Interviewer: The target is a YegP family protein from the Bacteroidota/Chlorobiota group: MKNPKFQIYTGANKKVYFRLKSGNGQVVLQSQGYKTKAGAKAGVASVKTHARSVKNFDVKQSKNGKYHFNLISKNKQIVGSSQMYTEKRGCNNGMGAVKKNASSKIEDLT

The starting antibody Fv is: VH: QVQLQESGPGLVAPSQSLSITCTVSGFSLTSYDVNWVRQPPGKGLEWLGMILNDGSTLYNSALKSRLSISKDNSKSQVFLKMNSLHTDDTARYYCARYYKMRLDYWGQGTTLTVSS VL: DIVLTQSPASLSASVGETVTITCRASGNVYIDLAWYQQKQGKSPQLLVYYASTLADGVPSRFSGSGSGTQYSLKINSLQPEDFGSYYCQHSYRSPITFGGGTKLEIK

A model of the two together, with the target as the first chain:
């Protein structure tokens, strides 16, 4: 089994992000930009908490018919967003991957 | 519909200043960062800098002394100013939206020619 | 600054062929690598981000791959509309840099 993980990293805009990679290396969830590493770490903890319930996944369909989901916190903030999927089955599998891997270890690339 | 459109003077003499406006629609400048990129004729892409959603700026270090990027959120406009123009500044100038590690939407660009 | 070296600088190919363009980074960009297509006289358009994720509306004959410092763009079964220039770009850390480009011409 490959090791799923969170990665915390700094983008070219100097904001700190996290992403969750599944066992096959795909990015299944991406955060917004945080001003601090502490904010990004709190975001990772929020994924662990909120991914437990299917109610916290909000599935969207674009006008091109592609699907993505947002993981929503208790206070209705987007904790992270998925990539675009061409099929609903792929989107559903992505949500499952987030739920399965939400307690993964953090790799700090900052 | 996300769109960006550049407008500028077209032709400017050496040693003068450039001012280019990027007008955006379909998104808020308080939610996204905007980049400036240029391309000399027949050459590759060169990043000039960006203005972040909070108004802070980052610049290409080689050009920083001559560049200024600013914006007006209420008018949905981003501004590029470059002083002390050289003929080497002749290029097509683009603005592009930065979103989660990528430049997902680009303007059509505006050509600047620096010639006496 | 991270330097991106694209190879080849130019490439001739026929419609229906498969081509591969490479991008080597001077430091690890951790899959924060994008590919852009630029047709002559037009602005760049995003093709791939996160090294391998296709942008919305991009045909499946395009694929990206790589990790670390080595990345590739592959175009299967070239179509007439695929001819133009291709650029890689990283956004791992400031500053953003682009590769030198690859011009893909019809043979």
């Amino acid at each position: 089994m490959k090791n799923p993980k969170f990665q915390i990293y700094t983008g070219a805009n100097k904001k700190v992000y996290f992403r969750l990679k599944s066992g096959n290396g795909q990015v299944v969830l991406q955060s917004q930009g945080y001003k601090t590493k502490a904010g990004a770490k709190a975001g990772v903890a929020s994924v662990k908490t909120h991914a437990r319930s299917v109610k916290n996944f909000d599935v969207k369909q674009s006008k091109n018919g592609k699907y993505h989901f947002n993981l929503i916190s208790k206070n209705k903030q987007i904790v992270g967003s998925s990539q675009m999927y061409t099929e609903k089955r792929g989107c559903n599998n992505g949500m499952g991957a987030v739920k399965k891997n939400a307690s993964s270890k953090i790799e700090d690339l900052t | 519909q996300v769109q960006l459109q550049e407008s500028g003077p077209g032709l400017v003499a050496p040693s003068q200043s450039l001012s280019i406006t990027c007008t955006v629609s379909g998104f808020s400048l308080t939610s996204y960062d905007v980049n400036w990129v240029r391309q000399p004729p027949g050459k590759g892409l060169e990043w000039l800098g960006m203005i972040l959603n909070d108004g802070s700026t980052l610049y290409n270090s080689a050009l920083k002394s001559r560049l200024s990027i600013s914006k007006d959120n209420s008018k949905s406009q981003v501004f590029l100013k470059m002083n002390s123009l050289h003929t080497d500044d002749t290029a097509r100038y683009y603005c592009a939206r930065y979103y989660k590690m990528r430049l997902d939407y680009w303007g059509q660009g505006t050509t600047l020619t620096v010639s006496s | 600054d991270i330097v991106l070296t694209q190879s080849p600088a130019s490439l001739s190919a026929s419609v229906g062929e498969t081509v591969t363009i490479t991008c080597r980074a001077s430091g690890n960009v951790y899959i924060d690598l994008a590919w852009y297509q630029q047709k002559q006289g037009k602005s760049p358009q995003l093709l791939v981000y996160y090294a391998s994720t296709l942008a919305d509306g991009v045909p499946s004959r395009f694929s990206g791959s790589g990790s670390g410092t080595q990345y590739s763009l592959k175009i299967n079964s070239l179509q007439p509309e695929d001819f133009g220039s291709y650029y890689c770009q990283h956004s791992y850390r400031s500053p953003i840099t682009f590769g030198g480009g690859t011009k893909l011409e019809i043979k």

Where do they meet?

Designer: Everything here is a computational prediction of structure or binding, with no assay behind it. Numbering runs sequentially along each chain. Mainly VH surrounds the target's A12–N13 loop and neighbouring K14 and K15, while VL and CDR-H3 cover strand residues including Y9, Y17, R19 and Q30. Each trial modifies the parent, meaning the best design so far.

Interviewer: I'm tempted to drop VH M50→S, in CDR-H2. Would I miss a better binder?

Designer: No, drop it; predicted binding declines sharply. Methionine rests against the target's N13, whereas the serine variant cannot be placed reliably. The short side chain probably leaves that loop unsupported.

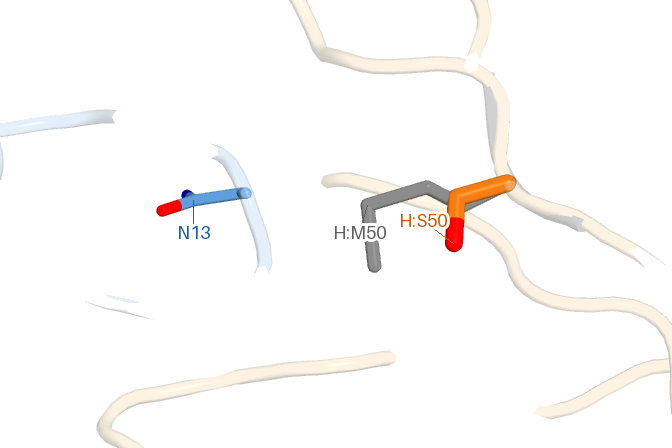
VH M50→S, overlaid on the parent's pose beside N13, with the old side chain gray, the new one orange and target residues blue. The close-ups each come from a single predicted structure, whose polar contacts are dashed; some don't hold up in repeat predictions, and the text doesn't count them.

Interviewer: Classify the effect of VL Y30→R with VL D56→H: is binding increased, decreased or unchanged?

Designer: Increased, in the prediction, making this the parent. In CDR-L1, arginine retains tyrosine's backbone hydrogen bond to the target's R19 and its contact with L109. In CDR-L2, histidine trades aspartate's hydrogen bond to N64 and salt bridge with K66 for packing against K66 and M84. Elsewhere, VH R102 gains a hydrogen bond to Q30, VL Y50 gains one to Y9, and VL I31 reaches K21. Neither substitution can be credited alone.

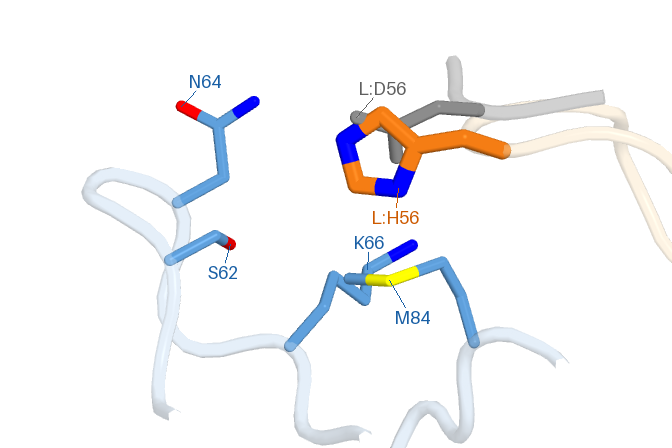
VL D56→H with target residues S62, N64, K66 and M84.

Interviewer: Does VL I31→Y with VL S91→F make the binder stick better?

Designer: No, predicted binding is far worse, with no dependable pose. In the parent, I31 in CDR-L1 lies against the target's R19 and K21, and S91 in CDR-L3 bonds backbone to backbone with A12. The added rings may crowd the interface, though either could be responsible.

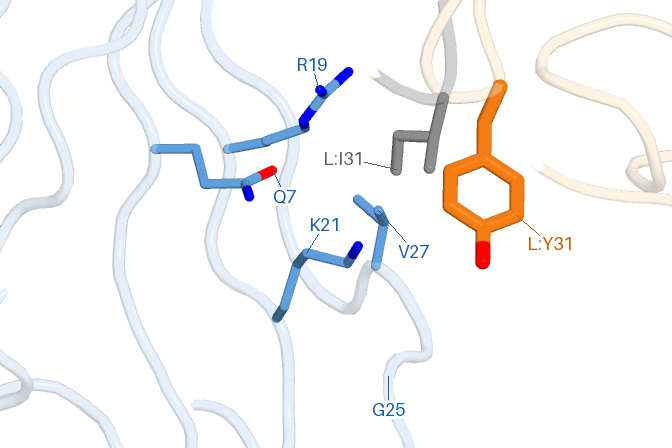
VL I31→Y with target residues Q7, R19, K21, G25 and V27.

Interviewer: Would dropping VH K100→N, in CDR-H3, mean missing a better binder?

Designer: Yes, keep it; it is predicted to bind better and becomes the parent. Lysine touches the target's Q30 and S31 and hydrogen-bonds to Q30's backbone. Asparagine instead bonds to Y9 and the backbone of S31, while nestling against Y17 and Q30. A compact amide, able to donate and accept hydrogen bonds, seems to suit this spot. VL R30 also gains a bond to L109's backbone, while VL I31 leaves K21.

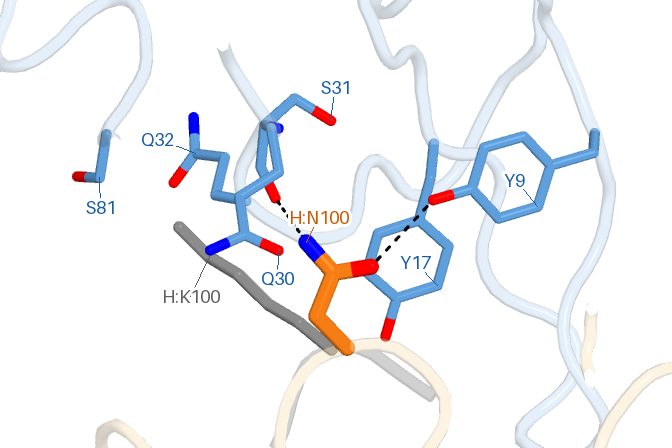
VH K100→N with target residues Y9, Y17, Q30, S31, Q32 and S81.

Interviewer: How would you classify VH N53→Y, in CDR-H2?

Designer: Predicted binding is decreased. Asparagine hydrogen-bonds to the target's K15, while tyrosine only leans against it, and VL H56 loses contact with K66. The lysine seems better served by a small polar partner.

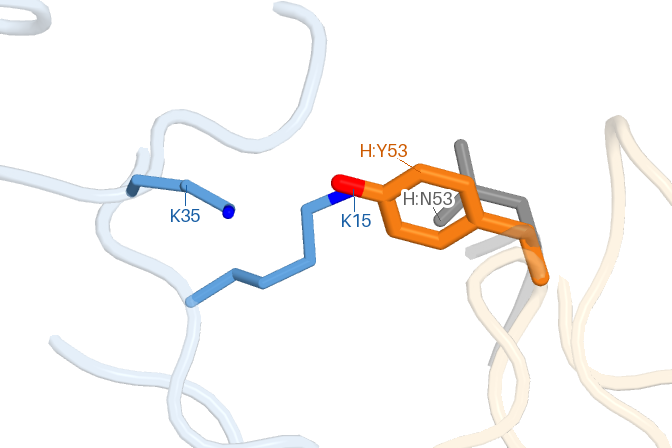
VH N53→Y with target residues K15 and K35.

Interviewer: What is your view of VL Y49→W, in the framework? Does it improve binding?

Designer: No, it worsens predicted binding. Tyrosine grazes the target's Q30 and Q83. Tryptophan sits more firmly against Q30, but VH R102 loses its hydrogen bond there and VL H56 leaves K66. The larger ring may disturb its neighbours.

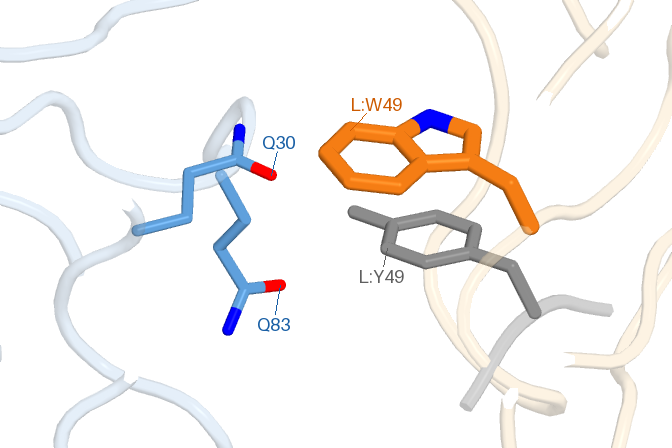
VL Y49→W with target residues Q30 and Q83.

Interviewer: Suppose I drop VL S94→M, in CDR-L3. Am I losing a better binder?

Designer: No, predicted binding falls steeply. Serine and methionine both just brush the target's A12, so the contacts don't explain the loss.

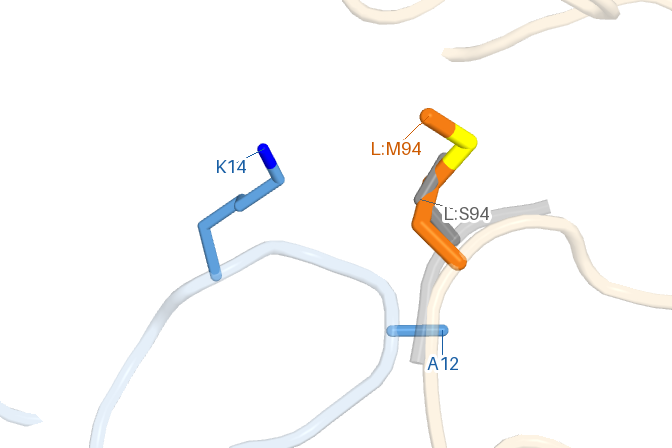
VL S94→M with target residues A12 and K14.

Interviewer: Is binding increased, decreased or unchanged with VL Y50→F, in CDR-L2?

Designer: Increased, as modelled, and this becomes the parent. Tyrosine lies against the target's V27 and hydrogen-bonds to Q30; phenylalanine, lacking the hydroxyl, packs against both. VH M101 loses contact with Y17. I infer that the ring does the useful work, and that the hydroxyl may not repay the cost of shedding water.

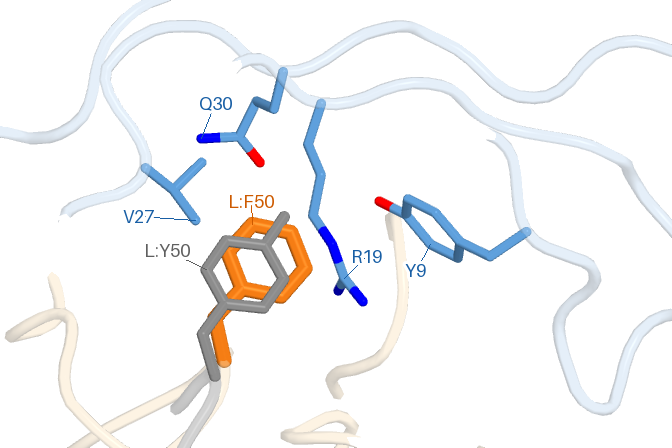
VL Y50→F with target residues Y9, R19, V27 and Q30.

Interviewer: Do VH L58→Y and VH N100→T together give a tighter binder?

Designer: No, the prediction is weaker binding. In CDR-H2, leucine touches the target's N13 and K14, but tyrosine keeps only K14, and VH Y98 also loses N13. Threonine at 100 contacts Y17 and Q30 without asparagine's hydrogen bonds to Y9 and S31. Either set of losses could account for the decline.

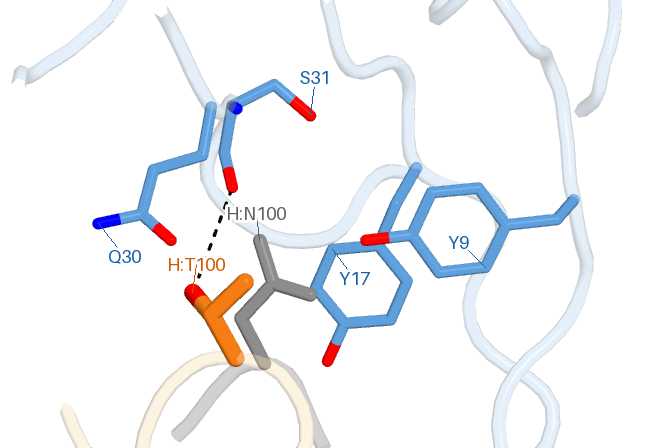
VH N100→T with target residues Y9, Y17, Q30 and S31.

Interviewer: I'm inclined to leave out VL F50→G. Would I miss an improvement?

Designer: No, leave it out; computed binding is far worse. Phenylalanine covers the target's V27 and Q30, while glycine makes no lasting contact. That supports the idea that the ring shared by tyrosine and phenylalanine matters.

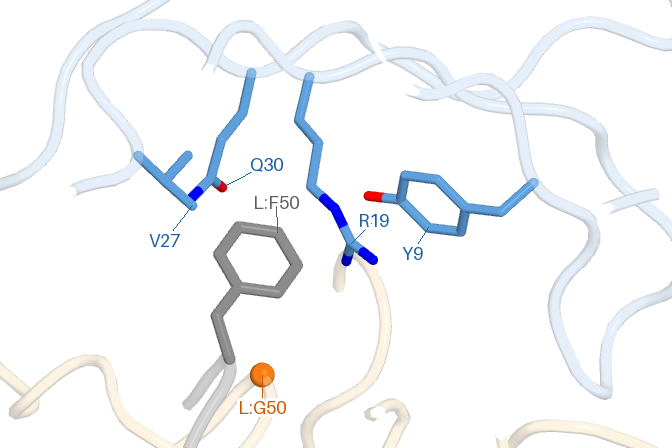
VL F50→G with target residues Y9, R19, V27 and Q30.

Interviewer: Classify the effect of VH D54→N, in CDR-H2.

Designer: Essentially unchanged in the prediction, so the parent stays. Aspartate only skims the target's K35, and asparagine has no persistent contact. The negative charge apparently contributes little at this edge.

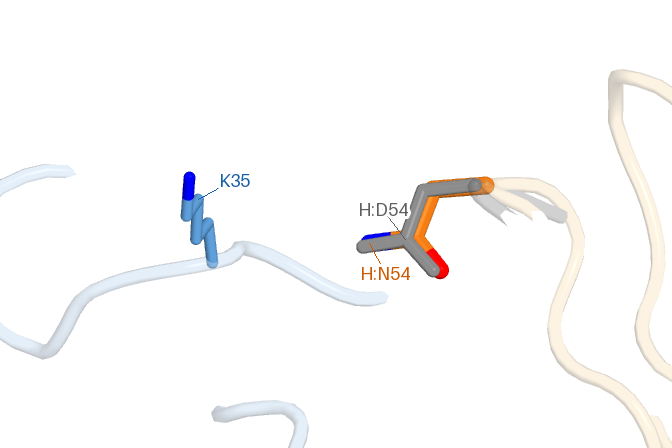
VH D54→N with target residue K35.

Interviewer: Does VL S91→W help the binder hold on?

Designer: No, predicted binding is much worse. The backbone hydrogen bond with the target's A12 survives, but VH M101 loses contact with G11. With the earlier variant containing phenylalanine here, this suggests there is little room for a ring.

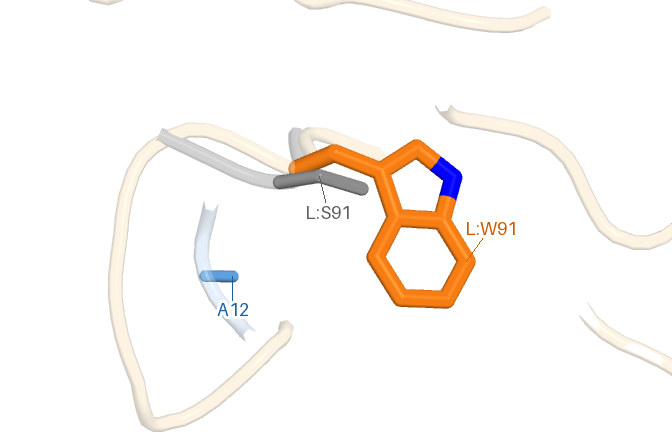
VL S91→W with target residue A12.

Interviewer: If I set aside VH R102→E, in CDR-H3, do I lose a better binder?

Designer: No, binding is expected to decline. Arginine hydrogen-bonds to the target's Q30, whereas glutamate finds no stable partner, although VH M101 regains Y17. The shorter, oppositely charged side chain probably cannot replace arginine as a long hydrogen-bond donor.

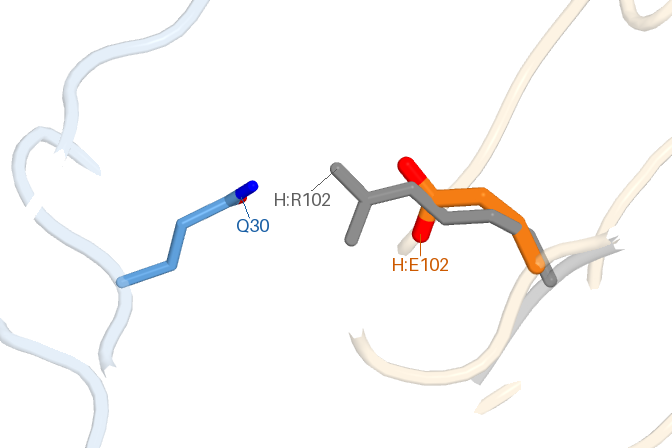
VH R102→E with target residue Q30.

Interviewer: Which way does VL D32→E, in CDR-L1, move binding?

Designer: Down, in the prediction. Aspartate forms a salt bridge with the target's R19; glutamate loses it and rests against Y9, while VH M101 regains Y17. The charge is identical, so the extra carbon probably misplaces the carboxylate.

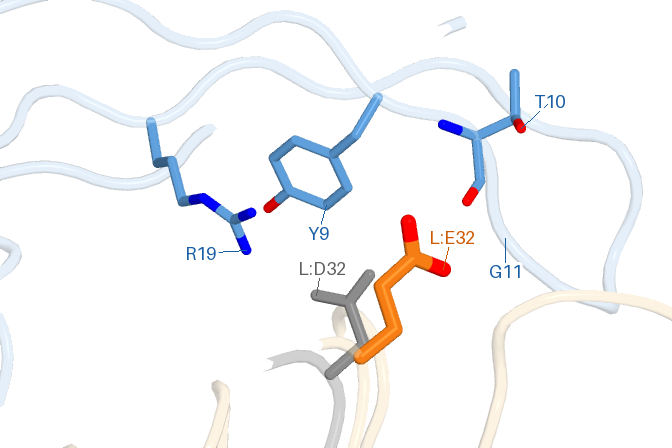
VL D32→E with target residues Y9, T10, G11 and R19.

Interviewer: Would VL Y49→G make it stick better?

Designer: No, modelled binding is worse. Tyrosine's light contact with the target's Q30 and Q83 disappears, though VH M101 again reaches Y17. Since tryptophan also loses ground, tyrosine may be about the right size to support this region.

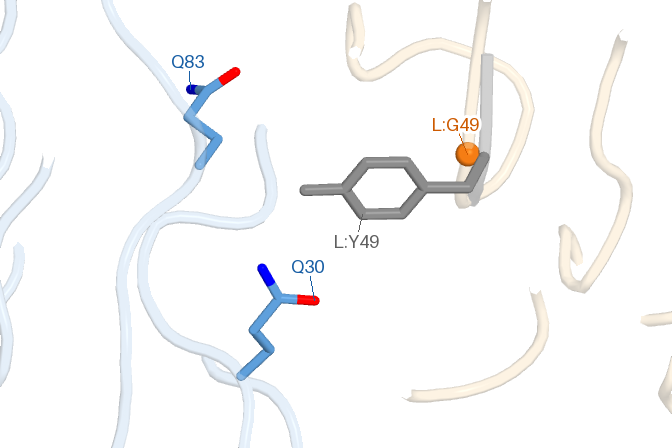
VL Y49→G with target residues Q30 and Q83.

Interviewer: I'm tempted to drop VL I96→V, in CDR-L3. Would that cost me a better binder?

Designer: No, it is predicted to bind about the same, and the parent stays. Isoleucine sits against the target's A12, which the shorter valine only grazes. That small loss of hydrophobic contact seems tolerable.

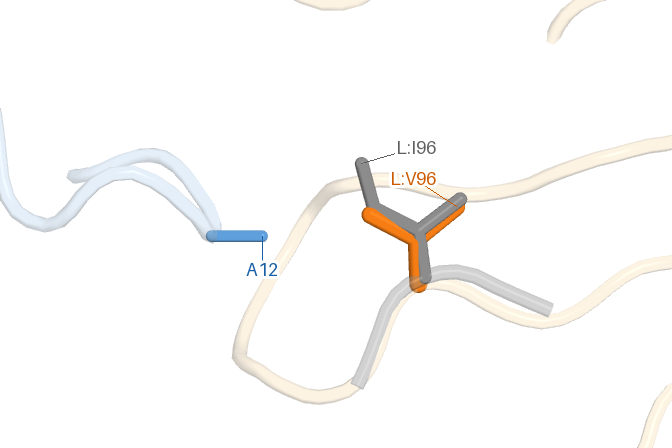
VL I96→V with target residue A12.

Interviewer: Which design comes out best overall?

Designer: The one carrying VH K100→N with VL Y30→R, Y50→F and D56→H. It has a confidently modelled interface and is predicted to bind far better than the start.

Its sequence is: VH: QVQLQESGPGLVAPSQSLSITCTVSGFSLTSYDVNWVRQPPGKGLEWLGMILNDGSTLYNSALKSRLSISKDNSKSQVFLKMNSLHTDDTARYYCARYYNMRLDYWGQGTTLTVSS VL: DIVLTQSPASLSASVGETVTITCRASGNVRIDLAWYQQKQGKSPQLLVYFASTLAHGVPSRFSGSGSGTQYSLKINSLQPEDFGSYYCQHSYRSPITFGGGTKLEIK

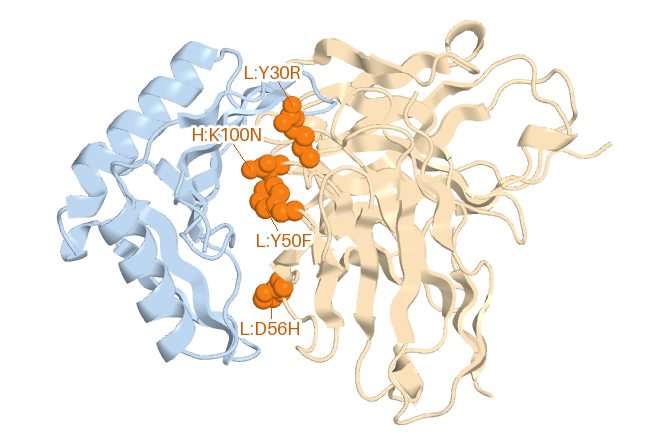
The final complex, with the target pale blue, the binder pale orange and side chains that differ from the start as orange spheres.

Interviewer: So what does this target want from a binder?

Designer: The predictions favor a close fit around its A12–N13 loop. VH M50, L52, L58 and Y98 surround N13, and VH D33 bonds to N13 and pairs with K15, which also takes a hydrogen bond from VH N53. A12 meets the backbone of a small VL S91, with isoleucine or valine nearby at VL 96.

Along the strands, they favor VH N100's amide for Y9 and S31, VH M101 against Y9 and G11, VH R102's hydrogen bond to Q30, VL D32's short acid for R19, and VL F50's ring over V27 and Q30. VL R30 and H56, touching L109 and M84, are supported only as a pair.

They argue against stripping down either chain's position 50, replacing VL Y49 with glycine or tryptophan, adding bulk at VL 91 or 94, and giving up the polar contacts of VH N53, VH R102 or VL D32.